# Editing a nanobody against a snake toxin-like protein from Elopomorpha

The target is a snake toxin/toxin-like domain-containing protein from Elopomorpha.

Target sequence: MGSFTLTLSVLVISCYVAQALKCYHCPFNTTCDPPEVMECGYLETWCIRIAIHSMNVGGTIQRCAKEAECSGEKHLPQLVEKHCCDTDLCN

Starting nanobody, numbered sequentially along the chain: QVQLVESGGGLVQAGGSLRLSCAASGSTSEIYIMGWYRQAPGKQRELVAAILINGNIHYADSVKGRFTLSRDNAKNTVYLQMNSLKPEDTAVYYCNVFSFNAYWGQGTQVTVSS

A model of the two together, with the target as the first chain:
Amino acid sequence: MGSFTLTLSVLVISCYVAQALKCYHCPFNTTCDPPEVMECGYLETWCIRIAIHSMNVGGTIQRCAKEAECSGEKHLPQLVEKHCCDTDLCN
Amino acid sequence: QVQLVESGGGLVQAGGSLRLSCAASGSTSEIYIMGWYRQAPGKQRELVAAILINGNIHYADSVKGRFTLSRDNAKNTVYLQMNSLKPEDTAVYYCNVFSFNAYWGQGTQVTVSS
Repeated sequence: MGSFTLTLSVLVISCYVAQALKCYHCPFNTTCDPPEVMECGYLETWCIRIAIHSMNVGGTIQRCAKEAECSGEKHLPQLVEKHCCDTDLCN
Repeated sequence: QVQLVESGGGLVQAGGSLRLSCAASGSTSEIYIMGWYRQAPGKQRELVAAILINGNIHYADSVKGRFTLSRDNAKNTVYLQMNSLKPEDTAVYYCNVFSFNAYWGQGTQVTVSS
């Protein structure tokens, strides 16, 4: 009389409901105090902040960004700072 | 991608004038800044003049009153009118476009002889 031991290997597929990244959203030349919160779209895995520094005409842009928009850049113009990050509301 | 076509450099006597142009084409991304930088031998590249998307213009102190930046929006082209040129204006002049990434022209030589 053989005993059958059935070992059920349960492949636990952790279907995280991947929540879209959330970023602050502020267009150029707009006062955003506070900025709006935007849910990022497909392939927008970054938040970006662009600061343009000029005494009379400076401003900030905040939005969702794709990888190509966040690629490293060694020759940014003098007036520009660019920062990308990948956690909610990090910009 | 943005493509840049520069023209207008050359050799000129002190007190003379030159007009540089730069036409931008390509990419559908917004252009936030268009302008001109220059690099003299042994020096770092420095801003000369830039126009922002809202139309406001920044000039380096060394060129104010002598240089005029203008933009033709229909052609995505900027012009640098350089008047009262001095030997210290001698440099390679680079067009720059910023649209999340920086795009640079090939450079055009400006030489001002005394």

All structures here are modelled, so every effect on binding is a prediction, not a measurement.

## Round 1: Y32->Q/N54->S

Q: The binder's Y32 in CDR1 rests on target I61, and its N54 in CDR2 on target F28. What does Y32->Q/N54->S do?

A: Computed binding goes down, and no reliable pose emerges. Glutamine may be too polar a partner for I61, but the two edits cannot be judged separately. The starting design remains the incumbent, the best so far.

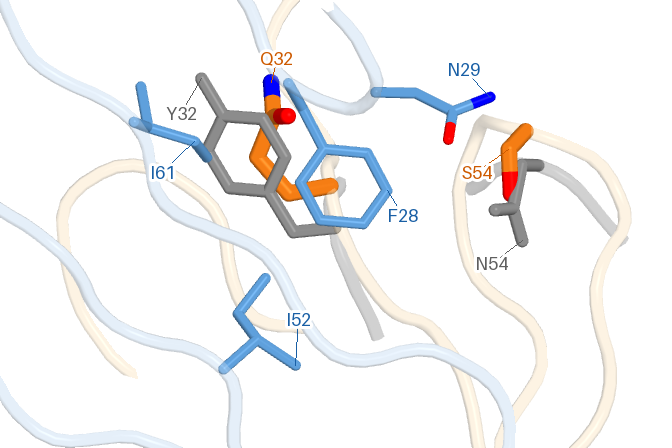
Y32->Q/N54->S near target F28, N29, I52 and I61, with old side chains gray, new ones orange and target residues blue. Here and below, any dashes link polar atoms that lie close in one sampled model; the text counts only contacts that most of the models share.

## Round 2: Y32->L/I33->Y

Q: In CDR1, Y32 touches target I61 and I33 touches target I52. How does Y32->L/I33->Y fare?

A: Predicted affinity rises, and the pair becomes part of the incumbent. L32 meets target I50 and I61, while Y33 spans target I52, L79 and V80. Wider coverage of this hydrophobic surface probably outweighs contacts lost at binder N54 and F100.

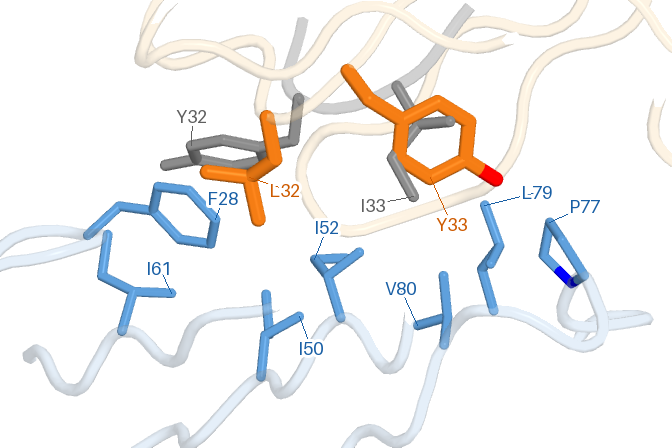
Y32->L/I33->Y with target I50, I52, I61, L79 and V80.

## Round 3: F100->S

Q: F100 in CDR3 lies against target E69, its backbone hydrogen-bonded to target K82. What follows from F100->S?

A: Computed binding goes up, so serine is carried forward. It preserves the backbone bond and adds a hydrogen bond to E69, while binder N101 gains one to the backbone of target A68. A small residue likely fits beside the carboxylate better than a bulky ring.

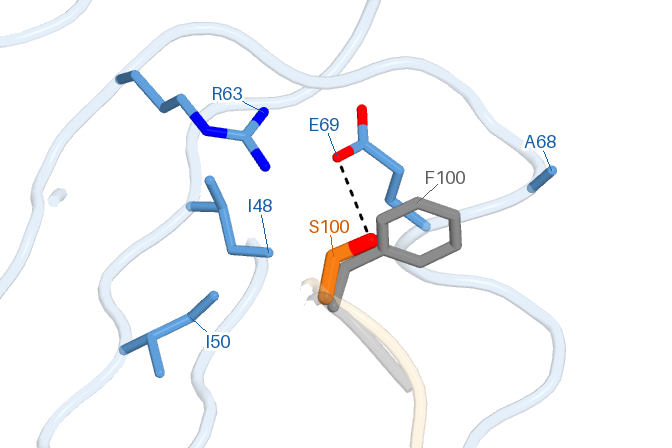
F100->S with target R63, A68 and E69.

## Round 4: L52->P

Q: The binder's L52 in CDR2 contacts target F28, I52 and V57. What about L52->P?

A: Predicted affinity falls. Proline touches only target M55, and the binder's N56 and H58 lose contacts too. Its short, rigid ring may both uncover the hydrophobic patch and reshape the loop.

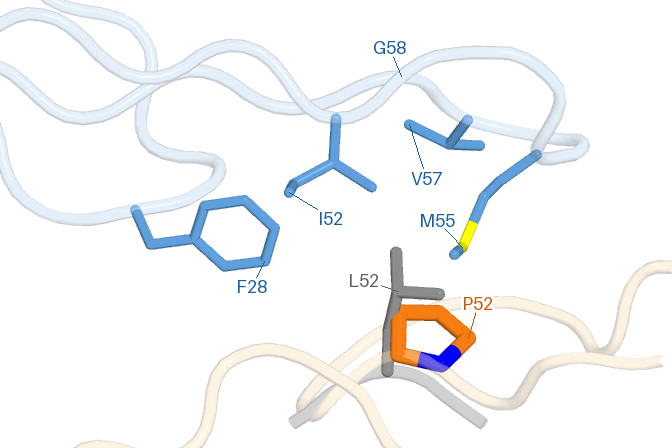
L52->P with target F28, I52, M55 and V57.

## Round 5: Y33->V/N56->W

Q: Y33 covers target I52, L79 and V80, and N56 in CDR2 touches target V57. How does Y33->V/N56->W compare?

A: It brings computed binding down. W56 spreads over target S54, M55 and V57, but V33 retains only I52. Losing L79 and V80 is a plausible cause, although neither edit is isolated here.

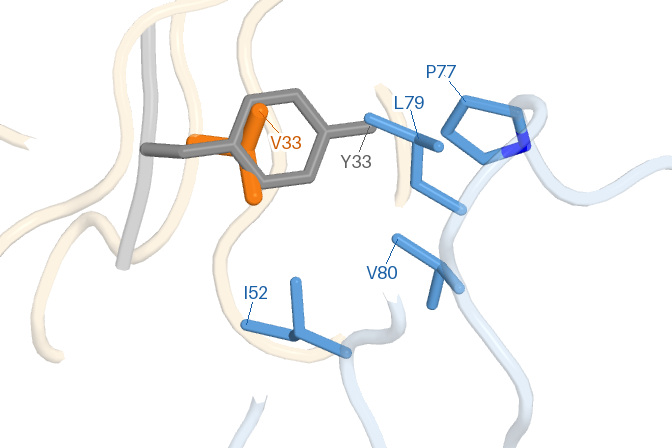
The Y33->V edit with target I52, P77, L79 and V80.

## Round 6: N54->H

Q: The binder's N54 now sits against target N29. What happens with N54->H?

A: Predicted affinity holds about level, and the incumbent stays. Histidine reaches target F28 as well as N29, yet the added contact brings no evident benefit.

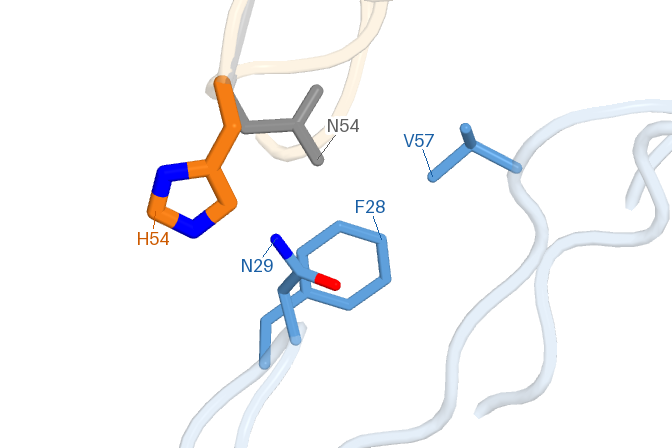
N54->H with target F28 and N29.

## Round 7: Y33->W

Q: Y33 lies across target I52, L79 and V80. What is the effect of Y33->W?

A: Computed binding goes down. Tryptophan touches the same residues, so its contacts do not explain the drop. The larger ring may nudge the interface, since binder W104 comes off target P77.

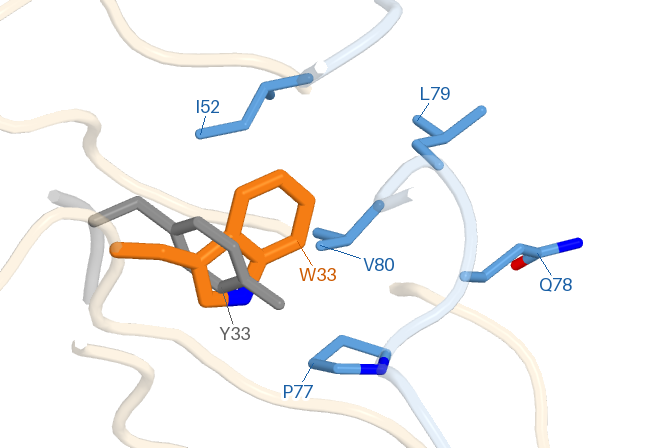
Y33->W with target I52, L79 and V80.

## Round 8: S100->T

Q: S100 hydrogen-bonds to target E69 and, through its backbone, to target K82. Where does S100->T lead?

A: To a fall in predicted affinity. Threonine touches target I50 and E69 and keeps the K82 bond, but the bond to E69 disappears, as does binder N101's bond to target A68. The extra methyl probably crowds this turn.

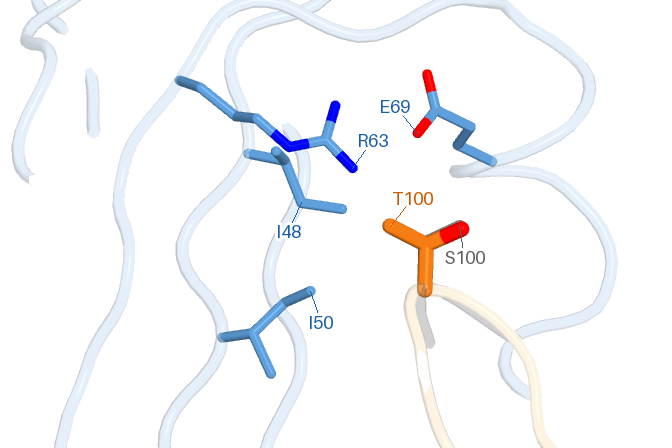
S100->T with target I48, I50, R63 and E69.

## Round 9: N96->Y

Q: N96 in CDR3 only grazes target P77. What comes of N96->Y?

A: Computed binding goes down sharply. Tyrosine settles against P77, but binder framework residues Y37 and L47 lose their contact and hydrogen bond, respectively, with target Q78. The ring seems to push this target loop away from the framework.

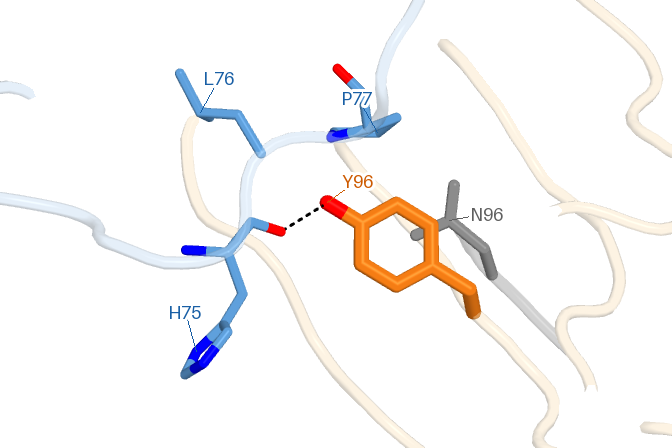
N96->Y with target H75, L76 and P77.

## Round 10: S100->D

Q: With S100 bonded to target E69 and K82, what does S100->D change?

A: Predicted affinity falls. Aspartate still touches E69 but makes neither hydrogen bond. It is larger than serine, and its negative charge likely repels the glutamate.

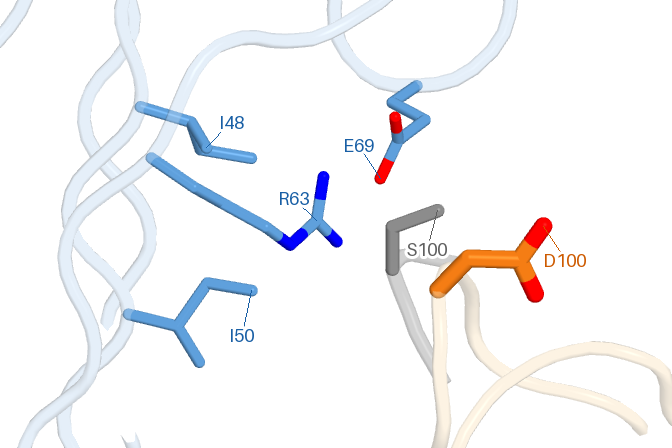
S100->D with target R63 and E69.

## Round 11: S100->N/A102->V

Q: In CDR3, S100 bonds to target E69 and K82, and A102 rests on target P77. How does S100->N/A102->V do?

A: Predicted affinity falls steeply, and the complex cannot be placed with confidence. Both edits add bulk to a loop that may have little room, and either could be responsible.

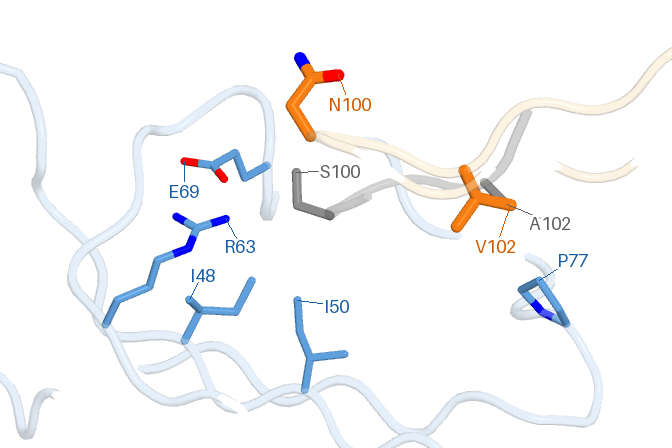
S100->N/A102->V laid onto the earlier design's pose, with target R63, E69 and P77.

## Round 12: Y33->I

Q: Y33 contacts target I52, L79 and V80. What if Y33->I restores the starting residue?

A: Computed binding goes down. Isoleucine holds I52 but falls short of L79 and V80, as valine did. This single edit suggests that tyrosine's reach contributed to the gain in round 2.

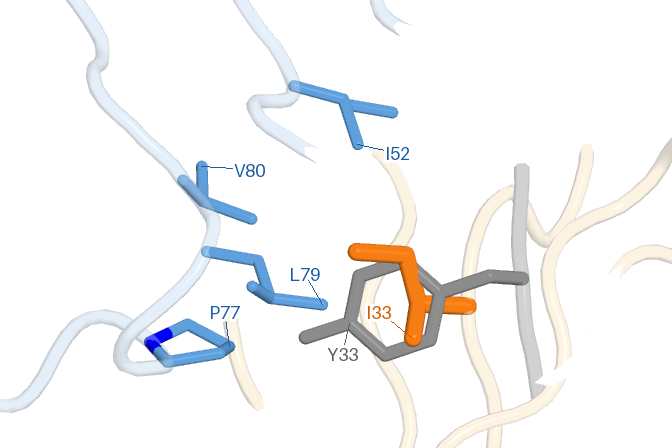
Y33->I with target I52, L79 and V80.

## Round 13: N96->D/F98->W

Q: N96 brushes target P77, while F98 in CDR3 sits against target I50, P77 and V80. What results from N96->D/F98->W?

A: A large fall in predicted affinity, with no dependable pose. A charge beside a hydrophobic patch, an oversized ring within it, or both could be the cause.

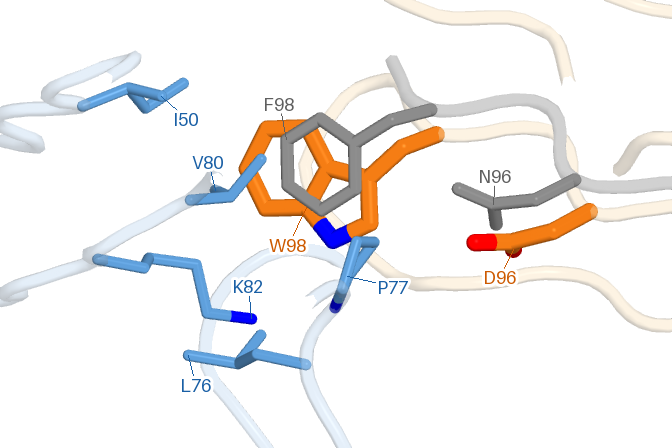
N96->D/F98->W with target I50, L76, P77 and V80.

## Round 14: L52->I

Q: The binder's L52 meets the target's F28, I52 and V57. How does L52->I turn out?

A: Computed binding goes down. The new side chain keeps target F28 and I52 but misses V57, and binder Y33 slips off target I52. Isoleucine branches nearer the backbone than leucine, so shape appears to matter beyond hydrophobicity.

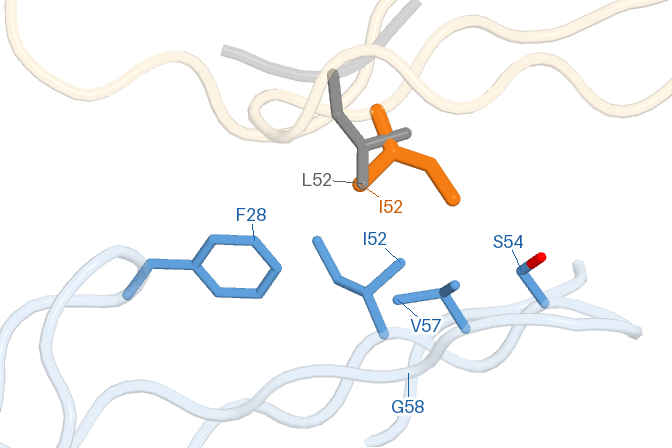
Binder L52->I with target F28, I52 and V57.

## Round 15: H58->I

Q: H58 in CDR2 touches and hydrogen-bonds to target S54. What does H58->I bring?

A: Predicted affinity rises, and the edit joins the incumbent. Isoleucine gives up the hydrogen bond but contacts target S54, V57 and L79. Burying those last two nonpolar side chains is probably worth more than the polar link.

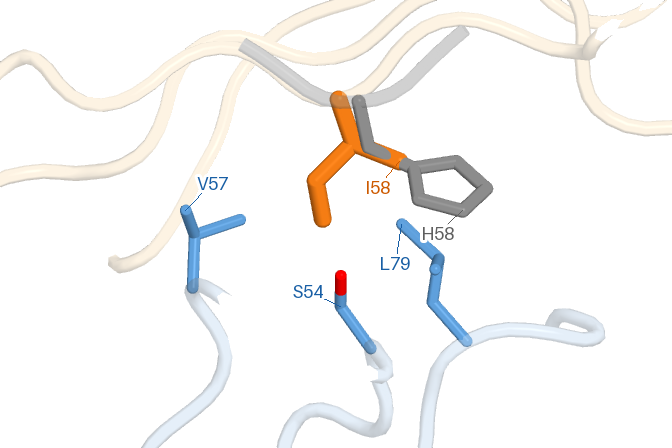
H58->I with target S54, V57 and L79.

## Round 16: F98->I

Q: F98 bridges target I50, P77 and V80. What happens on making F98->I?

A: Computed binding goes down a long way. Isoleucine keeps P77 and V80 but not I50, and the binder's Y37 and L47 lose their hydrogen bonds to target L79 and Q78. The phenyl ring may be what seats this target loop against the framework.

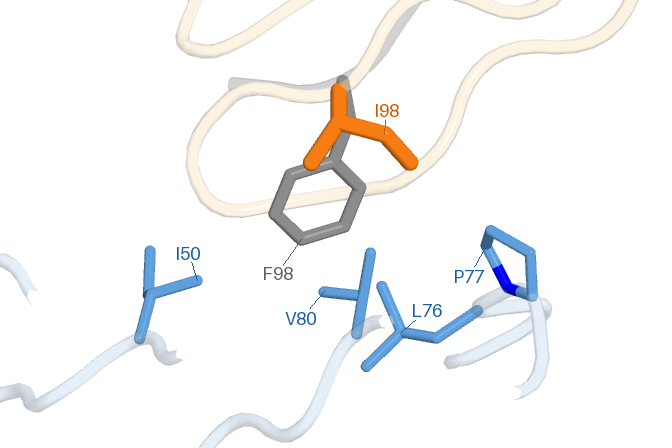
F98->I with target I50, L76, P77 and V80.

## Round 17: F98->D

Q: F98 has target I50, P77 and V80 around it. How does F98->D fare?

A: Predicted affinity falls heavily, and modelling yields no trustworthy pose. Aspartate presumably leaves a gap and puts a charge among side chains that cannot compensate for it.

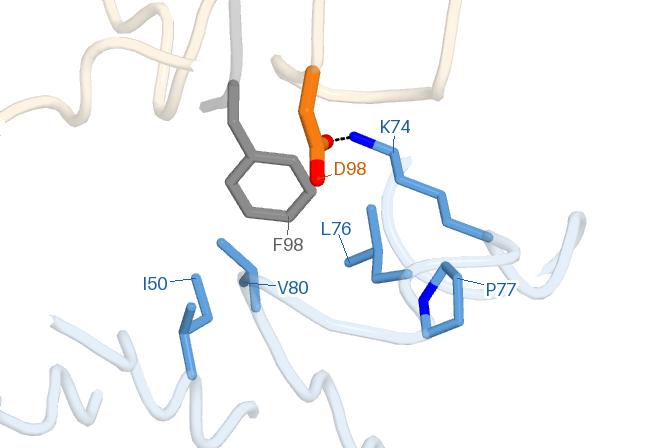
F98->D with target I50, P77 and V80.

## Round 18: S100->G

Q: S100 bonds to target E69 by its side chain and to target K82 by its backbone. What does S100->G do?

A: Computed binding is about unchanged, so the incumbent keeps serine. Glycine retains the K82 bond, while binder S29 picks up a hydrogen bond to E69 and the backbone of binder S99 bonds to target R63. Small size may therefore matter more than serine's hydroxyl.

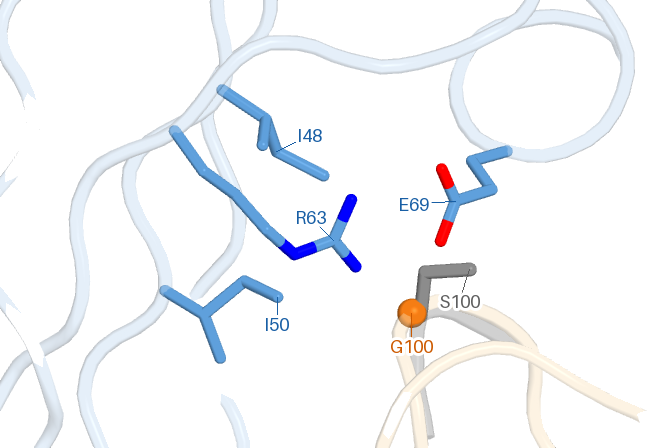
S100->G with target R63 and E69.

## The final design

The best design is the one from round 15, carrying Y32->L/I33->Y/H58->I/F100->S. Its predicted affinity is far above the start's, and its interface is modelled with confidence.

Final sequence: QVQLVESGGGLVQAGGSLRLSCAASGSTSEILYMGWYRQAPGKQRELVAAILINGNIIYADSVKGRFTLSRDNAKNTVYLQMNSLKPEDTAVYYCNVFSSNAYWGQGTQVTVSS

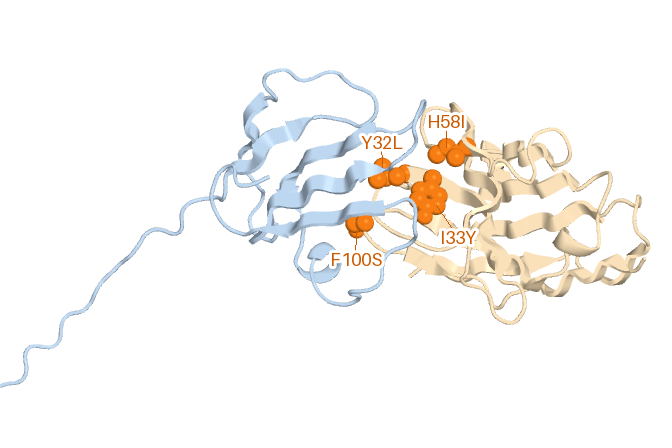
The whole final complex, with the target pale blue, the binder pale orange and side chains that differ from the start as orange spheres.

## What this target wants from a binder

The predictions favor closely fitted hydrophobic side chains. Binder F98 covers target I50, P77 and V80, and neither isoleucine nor aspartate can replace it. Tyrosine at binder position 33 spans target I52, L79 and V80, outdoing both isoleucine and tryptophan. Leucine suits binder position 52, by target F28, and isoleucine suits 58, by target V57 and L79. Binder L32 meets target I50 and I61, though it is never tested alone.

Around that core, the models favor preserving hydrogen bonds from binder Y37 and L47 to target L79 and Q78, and from binder N101 to target A68 and K82. Binder position 100 does best with serine or glycine, its backbone bonded to target K82, while 54 accepts asparagine or histidine.

The predictions argue against bulk at binder positions 96 and 100, negative charge at 98 or 100, and proline or isoleucine at 52. An added contact is a poor trade if it loosens the framework's hold on the target's P77 to L79 loop.